Design review of a minibinder against a bacterial cyclophilin-like protein

A tryptophan on a short helical turn was the most distinctive residue of this site, which also offered tyrosines, acidic side chains and a serine-containing loop. The target was a bacterial cyclophilin-like domain-containing protein, and the binder was a helical minibinder of 85 residues. All structures and effects on binding were computed from predictions of the interface, and none was measured.

Target sequence: MKNIIKIVLSLVMCFFLWGCQNQTEPNRTSTTQTQDHQETVEQDVTSKESKKISVTSNGQITIFELNDSQAANSLYEQLPLTIEVENYSDNEKIFYPPVDLTMTDAVSANAVTGTLAYYEPWTDVVMFYEDFGSASGLYELGQAISGSEYIEDMSGTIEIEVYLE

Starting binder: MLVLTAEEERKLLYNAGRLPPAAQPERYDAVLRRYVESGRGGLTVDEVAYEYQMRFAEAYKARKRRGLPVDVETTDELMEEVLAQ

Predicted complex (target, then binder):
Amino acid sequence: MKNIIKIVLSLVMCFFLWGCQNQTEPNRTSTTQTQDHQETVEQDVTSKESKKISVTSNGQITIFELNDSQAANSLYEQLPLTIEVENYSDNEKIFYPPVDLTMTDAVSANAVTGTLAYYEPWTDVVMFYEDFGSASGLYELGQAISGSEYIEDMSGTIEIEVYLE
Amino acid sequence: MLVLTAEEERKLLYNAGRLPPAAQPERYDAVLRRYVESGRGGLTVDEVAYEYQMRFAEAYKARKRRGLPVDVETTDELMEEVLAQ
């Protein structure tokens, strides 16, 4: 009997949101060089780097490194985004990308502070500012490599952009 | 009577907290518990809750894409329709 009442008491949070989208930004680099001393192995890998994004809120910048999943790539392809961020619970900041992410090769999240994830049922991207763990339908997109301490204070409209070093 | 572990309670609360404004949490919780109790042998409570959440979210979003009402009454009816399938 008491368990049902306990669940009912967690009613507190409801929000609405509206979002906007669009904008694109490409960049590229190439290198062609010849080496002469030949004892060392050739390591000229110039075309493939991990994809990174920036999230700017209130003048603070968080940088996430994306994994190689199709979901992460489908988020990347929608950037730049100017979009509302919401708080969920006491550990997440979330936003709703204008196009649902592609889930073909998604990997379950084991979320910690700084994890970037996607919650499939409601199609929201999640930025964790406390450790969480796992839940069915929660998939990893990447991890913060700097500025994870800014996630908890994100509010209002955020800017999400391709990040090039 | 449905008796849940602490971990199962945590996961149900995670699902219940992610509802659109028109979906009242008390209503959703009641329907979800009936779905779990309907007997999905071989699935954990979390897997059953995820399955229901996926089906409800899809039905709700399909109504919005069609421009149909998603007020409280209609959303309550949708919860029951999904349960009945």

In the starting model, binder P20 and the helix 3 residues Q53, F56, A57 and Y60 surrounded that tryptophan, target W122. From helix 1, binder Y14 and R18 lay against target Y88 and Y119. Each step mutated the working design, meaning the best binder up to that point.

Step 1 introduced R10L+R33A, and the binder was predicted to rank below the starting design. Binder R10 in helix 1 had only grazed target F132 and S134, and R33 in helix 2 had grazed target N3. The variant could not be placed reliably on the target. Such faint contacts did not explain the decline, and both arginines were retained.

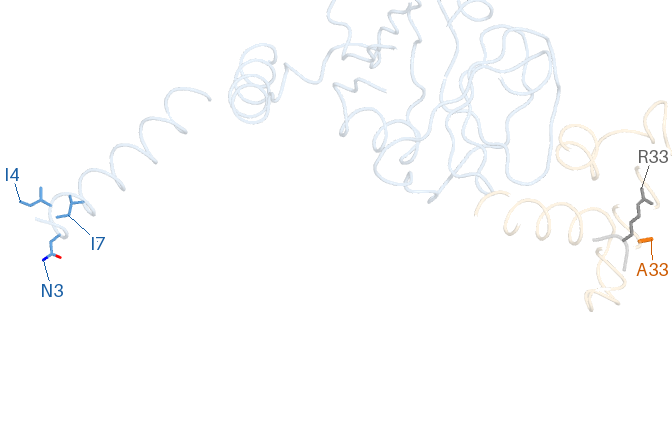
R33A near target N3, I4 and I7, with the old side chain in gray, the new one in orange and target residues in blue. Here and below, any dashes link polar atoms that lie close in one sampled model; some don't hold up in repeat predictions, and the text doesn't count them.

In step 2, N15H pushed predicted binding sharply upward. Binder N15 in helix 1 had hydrogen-bonded to target Y119, and histidine kept that bond while also packing against the tyrosine. The pose shifted, bringing binder K11 into a hydrogen bond with the backbone of target S134. Binder D46 gained packing on target A135 and a bond to the backbone of target S136. A flat ring that could both bond and pack probably seated the binder better beside this loop. N15H entered the working design.

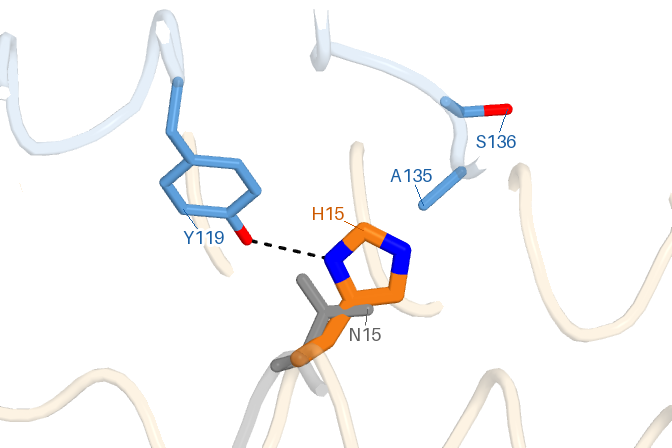
N15H beside target Y119, A135 and S136, with the old binder laid onto the new pose.

Step 3, G17I+Y50R, gave a much weaker predicted hit than the working design. Binder G17 in helix 1 had just reached target Y88, while Y50 in helix 3 had hydrogen-bonded to target E120 and covered P121, S136 and G137. No dependable pose emerged. Arginine may have been a poor substitute for the broad ring, or isoleucine may have crowded the space beside target Y88. The pair was dropped.

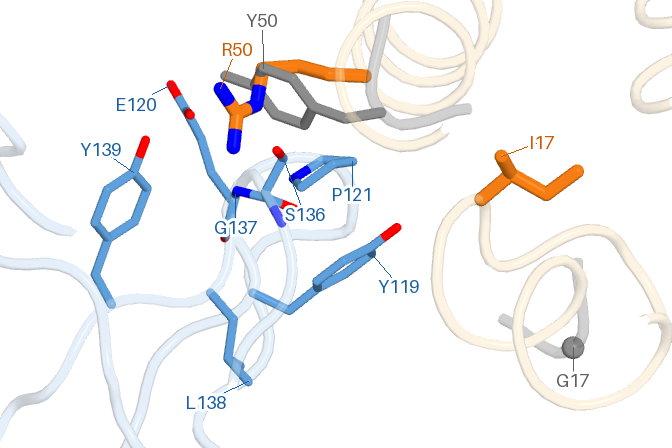
G17I+Y50R laid onto the earlier pose, with target Y119, E120, P121, S136 and G137 among the residues drawn.

With H15M+R18Y+D46F in step 4, the binder was expected to rank far below the working design. The mutations replaced the histidine bonded to target Y119, the helix 1 arginine that formed salt bridges with target E92 and D124, and the helix 3 aspartate bonded to target S136. The variant's placement was uncertain. Losing so much polar pairing was a plausible cause, though no single mutation could be blamed, and none was kept.

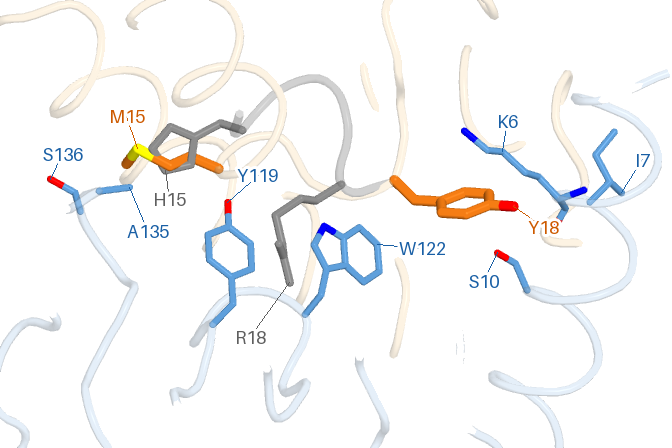
H15M and R18Y laid onto the earlier pose, with target K6, I7, S10, Y119, W122, A135 and S136.

In step 5, P25E left predicted binding about where it was. Neither proline nor glutamate at this helix 2 position made a lasting contact with the target, which fit the neutral result despite a shift in pose. The working design kept P25.

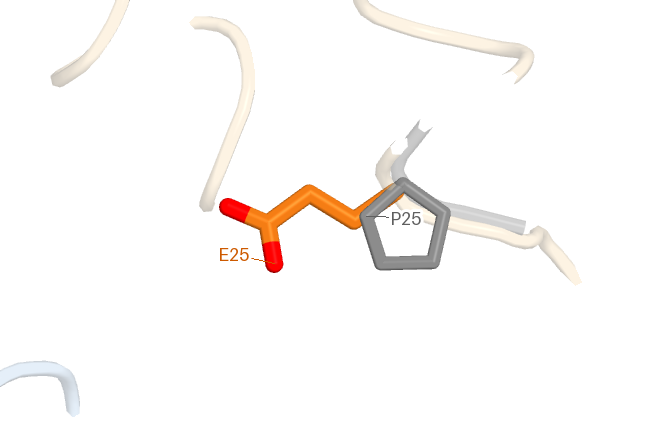
P25E with the old binder laid onto the new pose and no target residue close enough to draw.

Step 6, R18L+D46T+K64L, produced a far weaker predicted hit and was discarded. Leucine could not reproduce the salt bridges from binder R18 to target E92 and D124, and threonine lacked the carboxylate that binder D46 had presented to target S136. Binder K64 in helix 3 had no regular partner. The first two mutations were therefore the likelier causes, but there was no trustworthy pose to confirm it.

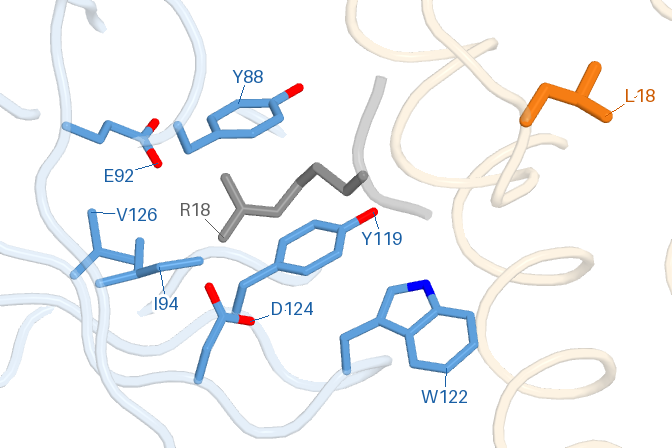
R18L laid onto the earlier pose, among target residues including Y88, E92, Y119, W122 and D124.

With G17F+Y50W in step 7, the prediction put the binder far below the working design, which stayed unchanged. The variant again lacked a reliable pose. Tryptophan kept binder position 50 aromatic but was larger and had no hydroxyl to offer target E120, while phenylalanine added bulk where glycine had skimmed target Y88. Either could have spoiled the fit.

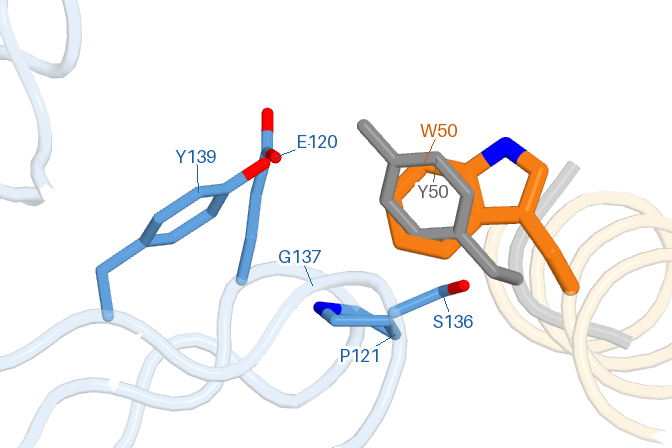
Y50W beside target E120, P121, S136, G137 and Y139.

In step 8, Q53E made no appreciable difference to predicted binding. In the working design, binder Q53 packed against target P121 and hydrogen-bonded to W122, and glutamate did both in a shifted pose. The two side chains have similar shapes and can both accept a hydrogen bond, which probably made them interchangeable here. The mutation was not adopted at this step.

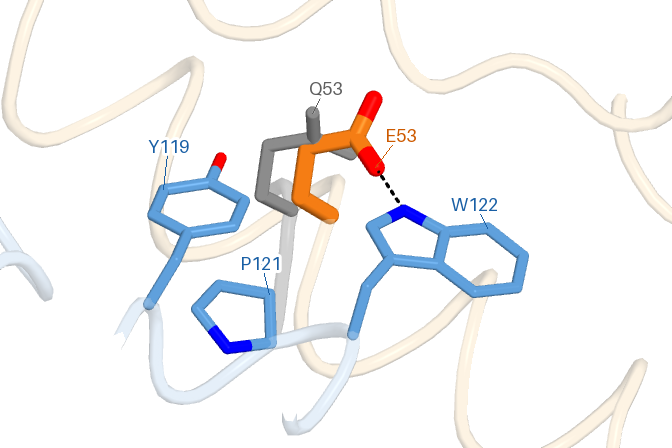
Q53E beside target Y119, P121 and W122.

Step 9, H15T+K64R, gave a weaker predicted hit and was set aside. Threonine only brushed target Y119, where binder H15 had bonded and packed, and position 64 still had no steady contact. As the pose moved, binder G17 gained a backbone hydrogen bond to target Y88, and binder Q53 bonded to target Y119. However, binder Y14 lost its bond and packing with target Y88, and binder K11 lost its bond to target S134. Threonine was probably too short to stand in for the ring.

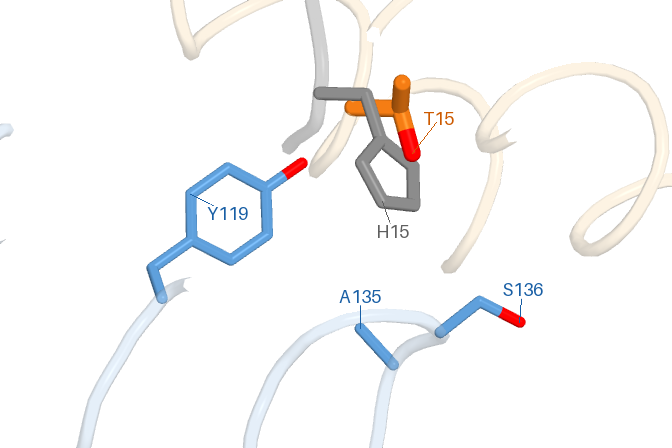
H15T beside target Y119, A135 and S136.

In step 10, D46M+K64V drove predicted binding steeply downward. Binder D46 had packed against target A135 and S136 and bonded to both the side chain and backbone of that serine, whereas methionine scarcely met it. Binder position 64 remained unengaged. In the altered pose, binder H15 gained packing on target S136, but the bonds from binder Q53 to target W122 and from binder K61 to target T123 disappeared. Loss of the aspartate's hold on the loop was the likeliest explanation, and neither mutation was kept.

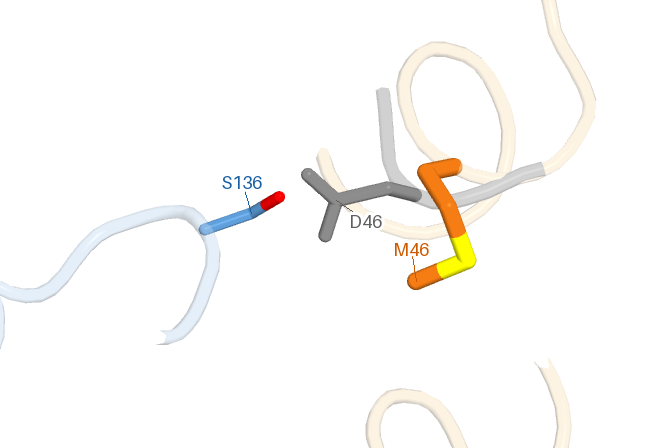
D46M beside target S136, with the old binder laid onto the new pose.

With K11Y+K61M+K64I in step 11, the binder was predicted to rank far below the working design. Binder K11 in helix 1 traded its bond to the backbone of target S134 for tyrosine packing on A135. Binder K61 in helix 3 had bonded to target T123 and the P121 backbone while lying against W122, and methionine held none of these contacts. Binder I64 found no partner, and Y14 stopped packing on target Y88 as the pose shifted. The lost lysine bonds probably outweighed the new packing, and the set was rejected.

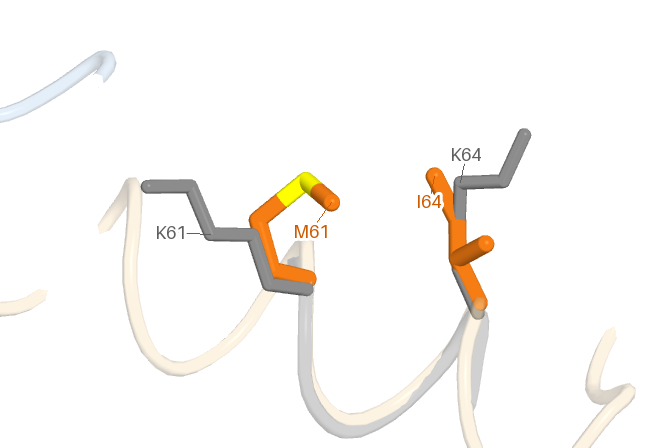
K61M and K64I with the old binder laid onto the new pose and no target residue near enough to draw.

Step 12, H15S+P20Y, yielded a much weaker predicted hit and was not carried forward. Serine made only glancing contact with target Y88 and Y119, in place of histidine's bond and packing. Binder P20, in a loop, had rested on target W122, but tyrosine made no stable contact. In the shifted pose, binder R18 exchanged its backbone hydrogen bond to target W122 for packing. Both mutations removed contact with an aromatic target residue, so both may have contributed.

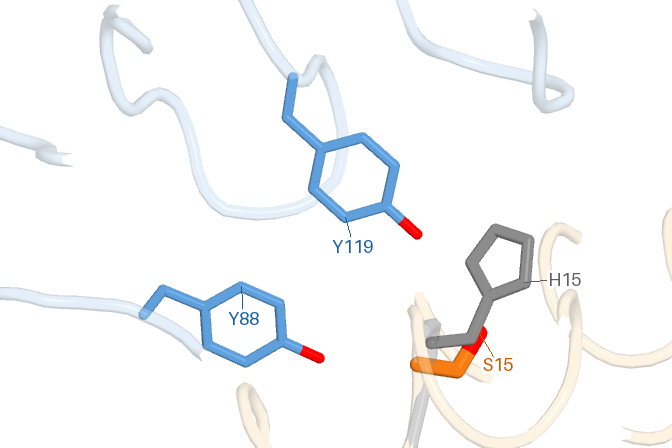
H15S beside target Y88 and Y119, with the old binder laid onto the new pose.

In step 13, P25E+Y35F+Q53E moved predicted binding upward, and all three joined the working design. Binder positions 25 and 35 in helix 2 had no steady target contact before or after, and E53 preserved the packing on target P121 and the bond to W122. The pose shifted, and binder K11 gained a hydrogen bond to target S134. Because P25E and Q53E had each been neutral alone, the gain may have come from Y35F or from the combination.

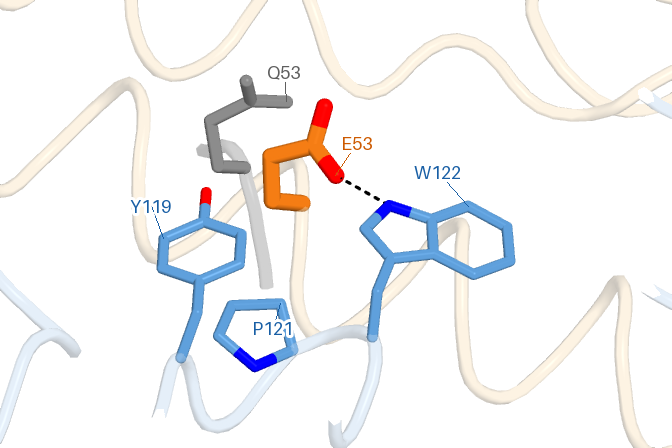
Q53E with target Y119, P121 and W122.

With R27F+T75V in step 14, the binder was expected to rank above the working design, and it took that design's place. Neither position 27 in helix 2 nor position 75 in helix 4 engaged the target in either form. In the new pose, binder E53 bonded to and packed on target Y119, while binder H15 lost its packing there and R18 lost its salt bridge to target E92. This mixed exchange did not clearly explain the gain. The more hydrophobic side chains may have acted through the binder's own fold.

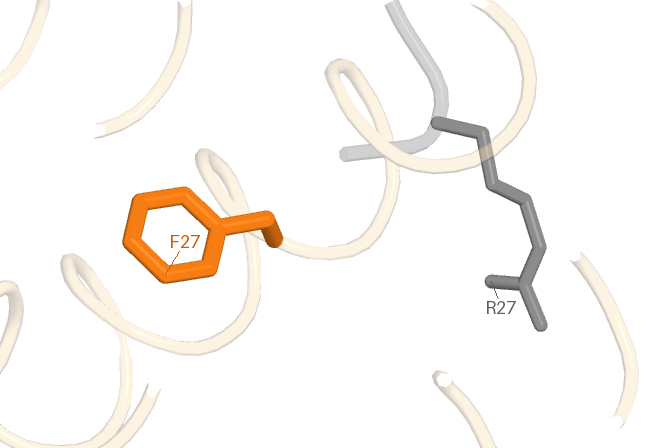
R27F with the old binder laid onto the new pose and no target residue within drawing range.

Step 15, G17Y+M54V+A57M, gave a far weaker predicted hit and was dropped. Tyrosine at binder position 17 merely skimmed target I7 and Y88. In helix 3, valine kept the packing of M54 on target P121 but lost E120, and methionine kept the packing of A57 on target W122 but lost P121. The shifted pose restored the salt bridge from binder R18 to target E92, yet binder E53 lost its packing on target P121 and K61 lost its bond there. A poorer fit around that proline was a plausible cause.

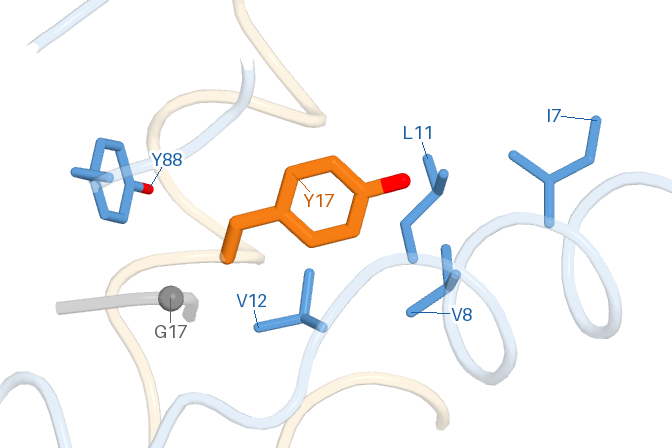
G17Y near target I7, V8, L11, V12 and Y88.

The best design overall came from step 14 and carried N15H+P25E+R27F+Y35F+Q53E+T75V. It was predicted to bind far better than the starting design, with a confidently modelled interface.

Final binder: MLVLTAEEERKLLYHAGRLPPAAQEEFYDAVLRRFVESGRGGLTVDEVAYEYEMRFAEAYKARKRRGLPVDVETVDELMEEVLAQ

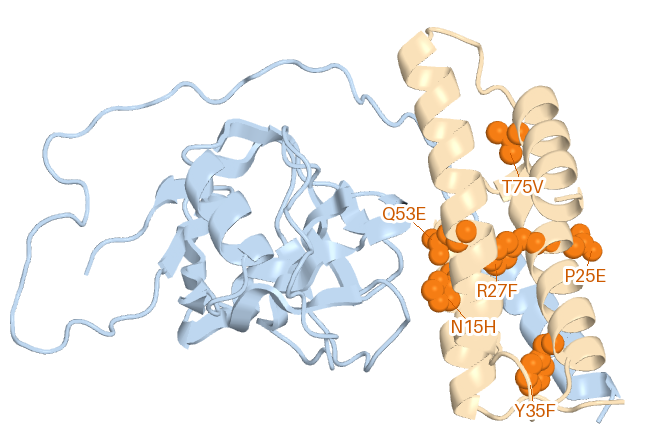
The whole final complex, with the target in pale blue, the binder in pale orange and side chains that differ from the start as orange spheres.

The predictions favored a binder that engaged this target mainly through helices 1 and 3. On helix 1, they favored an aromatic Y14 against target Y88, Y119 and F132, with a hydrogen bond to E92, and a positive R18 paired with target D124. The clearest preference was for histidine at binder position 15, facing target Y119, since N15H was the only mutation shown to help alone. The target's S134 to S136 loop was best served by hydrogen-bonding partners, namely binder R10, K11 and D46.

Around target E120, P121 and W122, the favored arrangement on helix 3 was tyrosine at 50, glutamate or glutamine at 53, a long hydrophobic side chain at 54, a small one at 57, aromatics at 56 and 60, and lysine at 61. The predictions argued against bulk at binder position 17, short side chains at 15, replacing P20 or Y50, and exchanging charged contact residues for hydrophobic ones, although each of these warnings came from combined mutations. The other predicted gains came from sets that added hydrophobic character away from the interface while largely preserving its contacts.